# Mutating a minibinder against a halobacterial VapC ribonuclease

The target was ribonuclease VapC from Halobacteria, possibly a single domain of the protein. Its binding site spanned one face of a helix, the loop after it, and strands leading to the C-terminal tail.

Target sequence: MFVDTNALFAYFYRGSSQHDEARVAIEAIGDGELPYNPLVTNQYVLDEVVTLLLSRADCRAAHEALETILNEPTFRVLDVSPGLVEHAIEQFRRYDDQAISLTDHVIAVQADERGIDHLFTYDGDFRTFGITVVPHSA

Starting 65-residue binder: SIFRRLQERFGLTEEDLPFAFNVVLTLRRVEKGLPYDISFFTPEQQKIFKEFLAEYLRRKAEAAQ

Backbone model:
């Protein structure tokens, strides 16, 4: 399963309204209750999560999240290649009437290329790409 | 695991993992005594959830004795 910026931010930021739910989900995956191990993300998402934690929480929280994502076996961080970026830019140009970030296009293209059909996010806009979103409340 | 129990009990496949994900979240709400909503499940999924919940709570009560 792929995981995006807002789901990881909810997991790491205690002030998030989705924090308790995101914690339950990720802990259940890590405990083997759900066969979604590892949670897949990428370097763009990692950058965004750490940047948001620096802004919304503090430096300690951001460093702890970075170490957790890089070192825990629950997470897998994929590279964002130049070819992937080129494909995402082409998709961004085609979706010219939608307010979808370039990072979200990168996630959608990378998930498709990797055969990853499910995304953990609180952003329902990802359904536009035909990816299955969890939890339902998104 | 919750997914393995759902798979063995109800014949679910990997295509049902989004359902299993939402079952885990809903079970944790039930355990905390919080309100929960299953109207977003299909009628078949609601039937499965209710049967699974009843069995889950029974096993939990037996383990506490």
């Amino acid at each position: 399963m792929f995981v995006d910026t807002n789901a990881l931010f909810a997991y790491f930021y205690r002030g998030s309204s989705q924090h308790d739910e995101a914690r339950v989900a990720i802990e259940a995956i890590g405990d083997g209750e759900l066969p979604y191990n590892p949670l897949v993300t990428n370097q763009y998402v990692l950058d965004e999560v750490v940047t948001l934690l620096l802004s919304r929480a503090d430096c300690r929280a951001a460093h702890e999240a970075l170490e957790t994502i890089l070192n825990e076996p629950t997470f897998r961080v994929l590279d964002v290649s130049p070819g992937l970026v080129e494909h995402a830019i082409e998709q961004f140009r085609r979706y010219d009437d939608q307010a979808i970030s370039l990072t979200d296009h990168v996630i959608a293209v990378q998930a498709d290329e990797r055969g990853i059909d499910h995304l953990f996010t609180y952003d329902g806009d990802f359904r536009t790409f035909g990816i299955t979103v969890v939890p339902h409340s998104a | 695991s919750i997914f393995r129990r759902l798979q063995e009990r109800f014949g679910l496949t990997e295509e049902d993992l989004p359902f299993a994900f939402n079952v885990v979240l809903t079970l944790r709400r039930v355990e905390k005594g919080l309100p929960y909503d299953i109207s977003f499940f299909t009628p078949e999924q609601q039937k499965i959830f209710k049967e699974f919940l009843a069995e889950y709570l029974r096993r939990k009560a037996e383990a506490a004795q």

The target's helix supplied D20, E21, V24, A25, A28 and I29, and its strands H118, F120, T132 and V134. Its loops added M1, G32 through Y36, P135 and H136. The binder met this surface mainly with its second helix, along with its N-terminus and loop residue F40.

All structures and binding outcomes here were computational predictions, with nothing measured experimentally. Each mutant was built from and compared with the best design so far, called the reference. Residues belong to the binder unless marked as the target's.

## Mutant 1: L17F and F21I

In the second helix, L17 lay against target P35 and Y36, while F21 nestled among target M1, A25, L34, Y36, F120, V134 and P135. The double mutant ranked far worse. F17 spread onto target M1, L34 and H118, but I21 retained only target L34, V134 and P135. Extra bulk at 17 may have been a poor substitute for the ring at 21, though the effects were not separated.

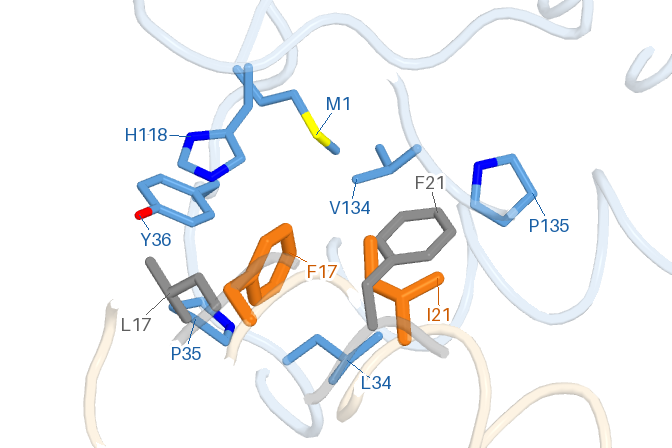
F21I and L17F near target M1, L34, Y36 and V134, with old side chains gray, new ones orange and target residues blue. Each close-up shows one of several predicted models, with close polar atoms joined by dashes; a bond that most other predictions lack is treated as absent in the text.

## Mutant 2: I2F and P18A

I2, in the first helix, touched and hydrogen-bonded to target E33. P18 rested on target strand residues H118, T132 and V134. The mutant was far less likely to bind, by the model. It could not be placed reliably on the target, leaving no contacts to interpret and no way to tell which mutation mattered.

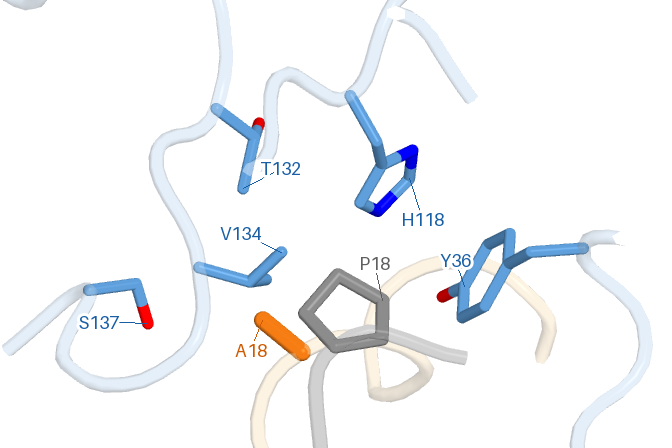
P18A with target Y36, H118, T132 and V134.

## Mutant 3: F3W

F3 leaned on target P35 and shared a backbone hydrogen bond with target E33. With tryptophan there, the design was predicted to bind more tightly and became the reference. W3 kept both interactions, and R28 gained a salt bridge to target E33. The broader indole ring may have covered the proline better, a common pairing at protein interfaces.

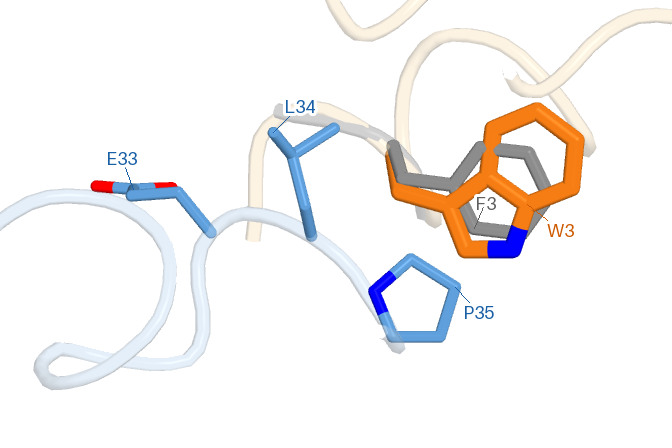
F3W beside target E33, L34 and P35.

## Mutant 4: S1G and W3F

S1 contacted target E33, and W3 covered target P35. This mutant underperformed in silico. G1 only grazed target G32 and E33, F3 kept the same partners as tryptophan, and I2 gained a backbone-to-backbone hydrogen bond with target E33. Undoing F3W plausibly explained the decline, so the effect of glycine remained unknown.

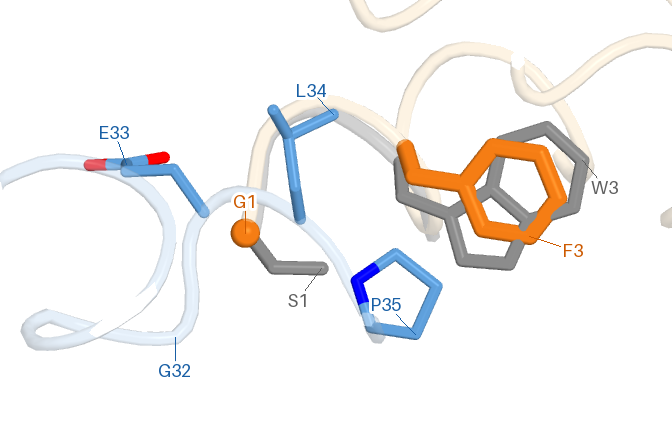
W3F and S1G along target G32 to P35.

## Mutant 5: N22E and R28H

In the second helix, N22 hydrogen-bonded to the backbone of target H136. R28 touched target V24 and formed the salt bridge to target E33. The modelled interaction got stronger, and both mutations were carried into the new reference.

E22 kept the hydrogen bond and also lay against target P135 and H136. H28 stayed on target V24 without the salt bridge, which was evidently dispensable here. I2 and P18 also lost some packing. Glutamate's longer reach toward the tail may have helped, but neither mutation was tested alone.

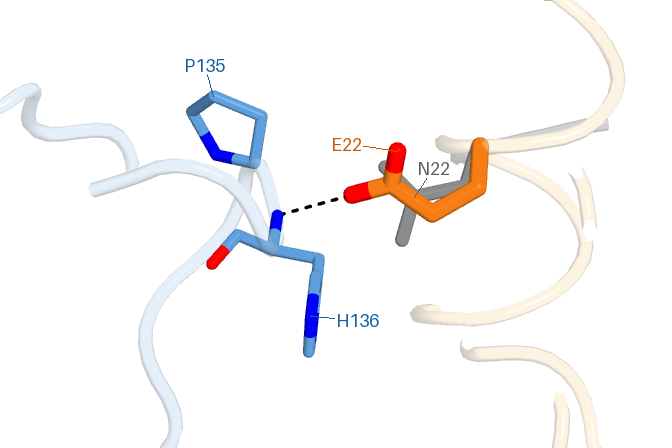
N22E next to target P135 and H136.

## Mutant 6: E14T and V24W

E14 only brushed target H118, and the binder's V24 sat against target L34. The pair ranked worse. T14 stayed marginal, whereas W24 reached target V24, A28, E33 and L34 and hydrogen-bonded to the backbone of target V24. These added contacts did not explain the decline; the large ring may have fitted awkwardly, or E14T may have carried a cost.

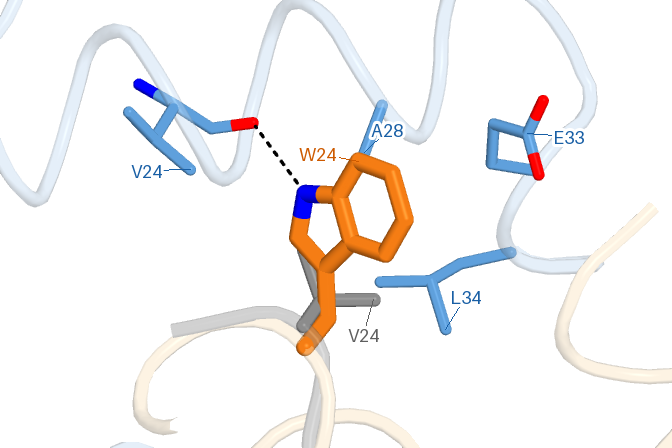
V24W among target V24, A28, E33 and L34.

## Mutant 7: A20R

A20, on the second helix, made only glancing contact with target L34. The arginine mutant was predicted to bind far more weakly. R20 hydrogen-bonded to the backbone of target E33 and lay on target P35, while W3 lost its hold on both. The long side chain appeared to compete with W3 for the same stretch of loop.

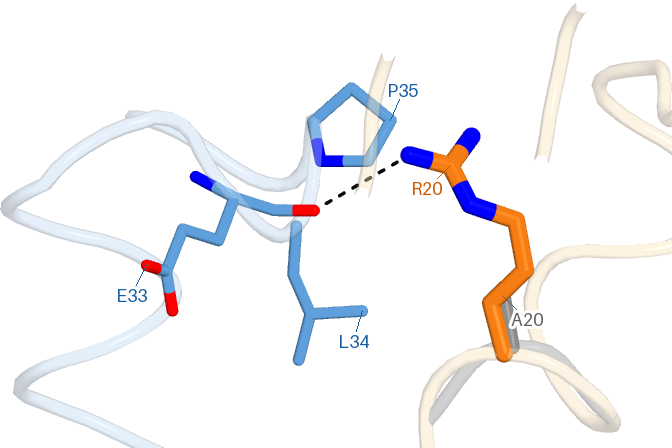
A20R beside target E33, L34 and P35.

## Mutant 8: F21Y

F21 occupied the largely hydrophobic pocket between the target's helix and strands. Adding a hydroxyl to its ring made the modelled interaction much weaker. Y21 kept the same neighbours except target M1 and showed no hydrogen bond to the target. Burying a polar group without a partner is costly, and probably was here.

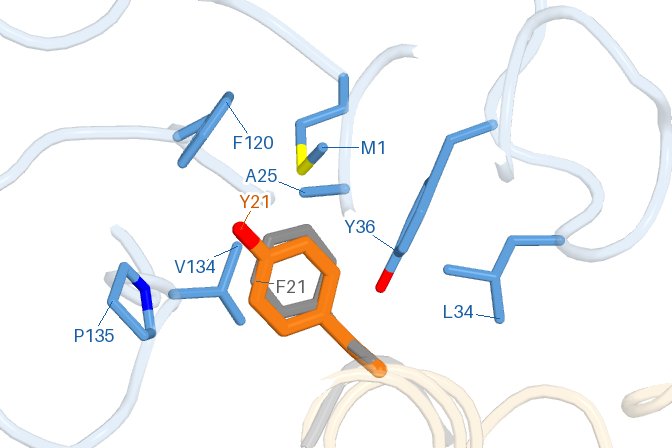
F21Y amid target M1, L34, Y36, F120 and V134.

## Mutant 9: K32P

K32, late in the second helix, was just within reach of target D20. The proline mutant ranked far worse. P32 made no lasting contact, and the interface shifted: F21 left target Y36 and met target I29, P18 traded target H118 for V134, and E22 slipped off target P135. Proline lacks the amide hydrogen needed for helical bonding, so it may have distorted the main binding helix.

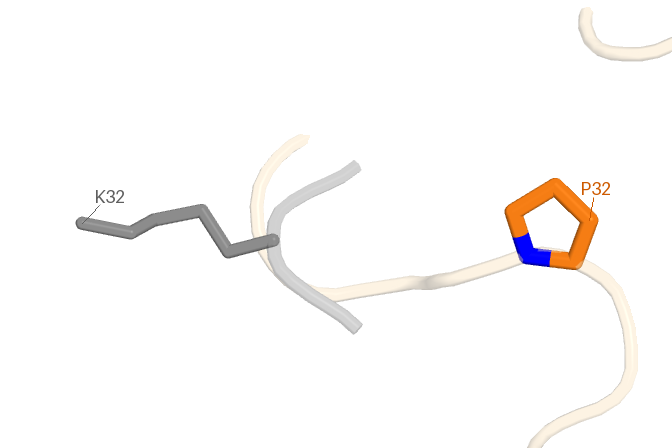
K32P with the old binder overlaid on the new pose and no target residue near enough to draw.

## Mutant 10: A20Y and K32L

A20 and K32 only skimmed target L34 and D20, respectively. Changing both made the design less likely to bind, by the model. L32 remained peripheral. Y20 lay along target E33, L34 and P35 and hydrogen-bonded to that glutamate, but W3 lost its own backbone bond there. The echo of A20R suggested crowding at position 20, although K32L could have contributed.

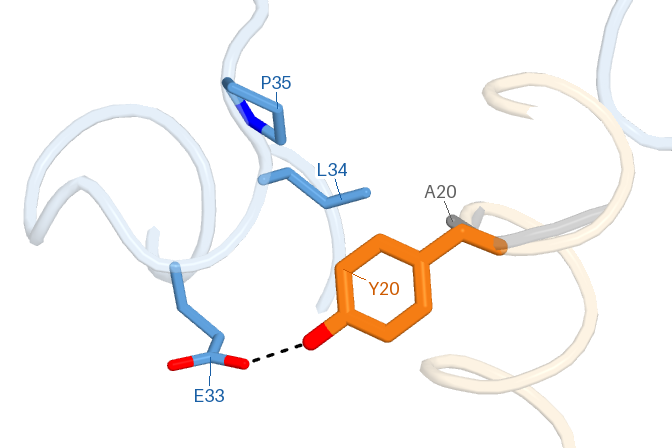
A20Y alongside target E33, L34 and P35.

## Mutant 11: L25F

L25 faced E21 and A25 on the target's helix. Phenylalanine there underperformed in silico. F25 added target V24 and P135, and E14 found target Y36, but P18 left target H118 and T132, and F21 lost target M1. The larger side chain seemed to shift the binder's helix away from its other supports.

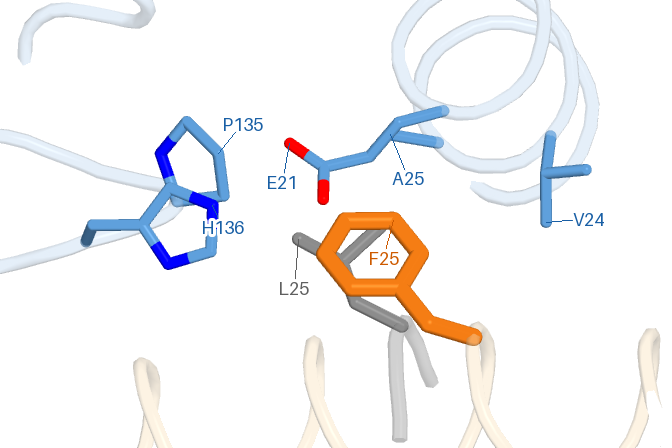
L25F near target E21, V24, A25 and P135.

## Mutant 12: F40S

F40 extended from a binder loop to touch target H136. With serine in its place, predicted binding was far weaker. S40 had no persistent target contact, E22 lost its packing on target P135 and its bond to target H136, and P18 lost target T132. The ring probably held the target's tail where E22 could engage it.

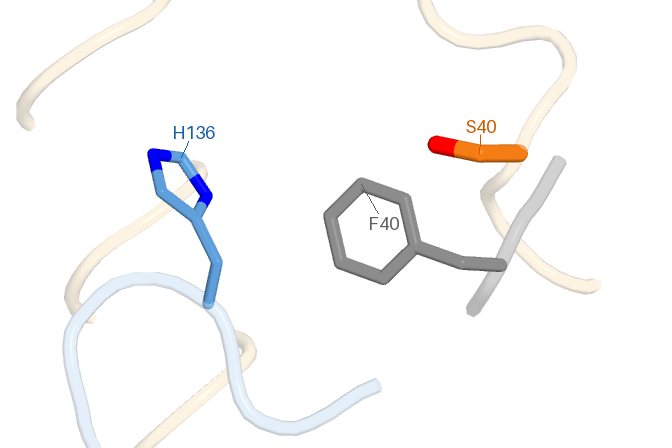
F40S opposite target H136.

## Mutant 13: L17V

L17 rested against target P35 and Y36. The valine mutant ranked worse. V17 touched the same residues, and S1 gained a hydrogen bond to the backbone of target G32, so the contacts gave no clear cause. Valine's shorter reach and lower helix propensity were both plausible reasons.

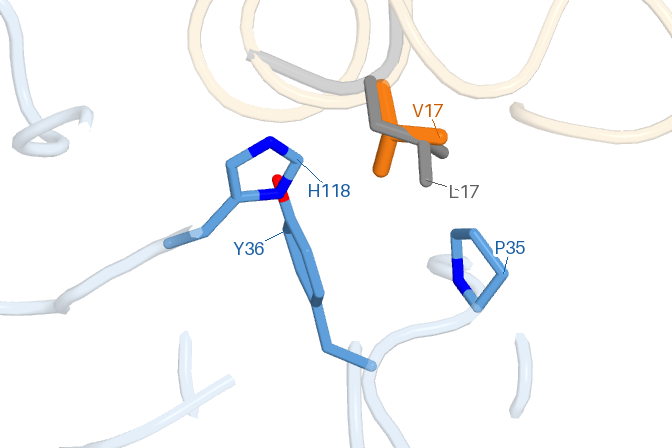
L17V with target P35, Y36 and H118.

## Mutant 14: L25H

L25 offered a nonpolar surface to target E21 and A25. Histidine made the design far less likely to bind, by the model. H25 kept only target E21. Despite small gains elsewhere, P18 again left target H118 and T132, and F21 lost target Y36. Both rings tried here seemed to unseat the helix, and the polar one probably also suited the target's alanine less well.

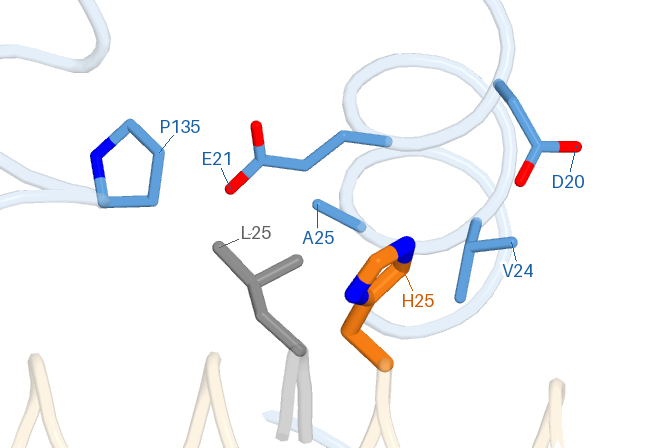
L25H facing target E21, V24 and A25.

## Mutant 15: P18M

P18, early in the second helix, sat on target H118 and T132. The modelled interaction got much weaker with methionine. M18 gave up that packing, and the backbones of both L17 and M18 hydrogen-bonded to target Y36 instead. Proline's compact, rigid ring probably fitted the strand surface in a way that a flexible chain could not.

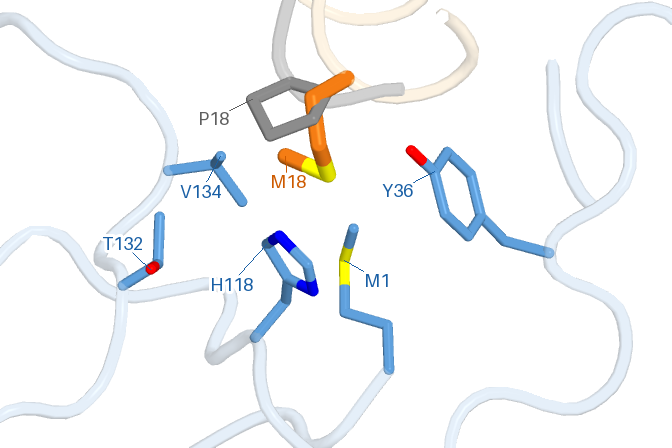
P18M near target Y36, H118 and T132.

## Mutant 16: L17D

L17 provided hydrophobic cover for target P35 and Y36. The aspartate mutant ranked far worse. D17 stayed beside both and made a backbone hydrogen bond to target Y36, while P18 lost target T132. Like valine, aspartate is shorter than leucine, and placing its charge against these rings probably added a desolvation cost.

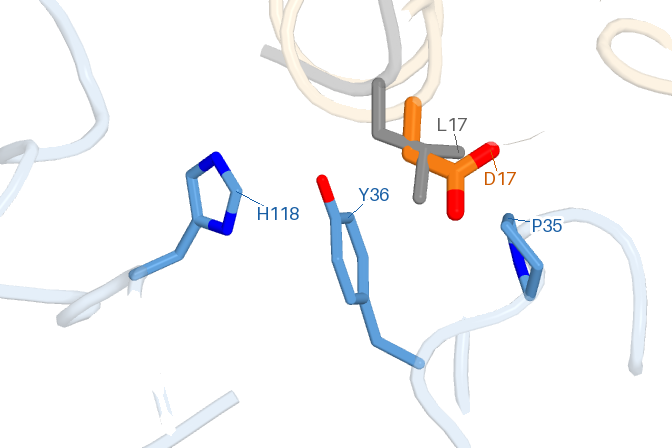
L17D against target P35 and Y36.

## Mutant 17: F21I

F21 bridged the pocket from target A25 to target Y36 and F120. With isoleucine, the design was predicted to bind far more weakly. I21 reached only target M1, L34 and V134, and P18 lost target T132. Hydrophobicity alone was apparently insufficient without the ring's size and shape. This mutation could also have accounted for much of the first mutant's decline.

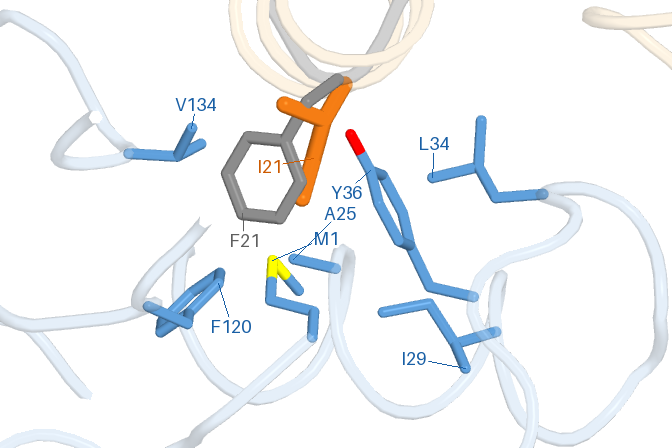
F21I within the site formed by target M1, A25, L34, Y36, F120 and V134.

## The final design

The best design was mutant 5, carrying F3W, N22E and R28H. It ranked far better than the starting binder, and its interface was predicted with confidence.

Final sequence: SIWRRLQERFGLTEEDLPFAFEVVLTLHRVEKGLPYDISFFTPEQQKIFKEFLAEYLRRKAEAAQ

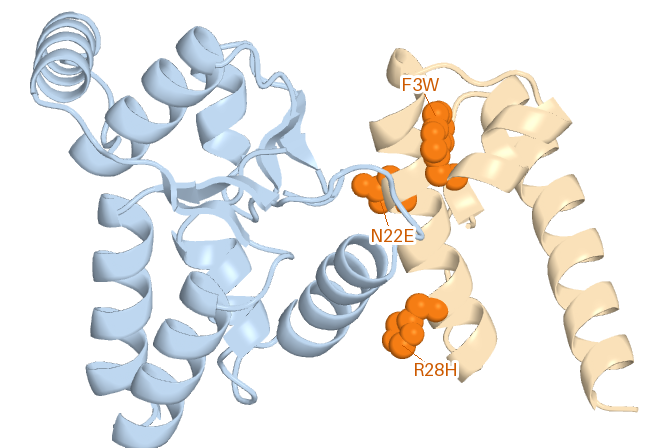
The final complex, with the target pale blue, the binder pale orange and side chains that differ from the start as orange spheres.

## What this target wants

The predictions favored phenylalanine at binder position 21, filling the pocket around target L34, Y36, F120 and V134. Around it they favored leucine at 17 against target P35 and Y36, proline at 18 on target H118 and T132, and leucine at 25 against the target's helix.

At one edge, the model preferred tryptophan at 3 over target P35, with the binder's backbone bonded to target E33 and a small alanine at 20 leaving room. At the other, it favored F40 against target H136. Glutamate at 22 and histidine at 28 were supported only as a pair.

The changes to avoid, by these predictions, were a hydroxyl or a smaller side chain at 21, short or charged residues at 17, a long flexible one at 18, bulk at 20, aromatic rings at 25, proline at 32 and loss of the ring at 40. New contacts often came with a worse ranking, especially when they displaced existing ones.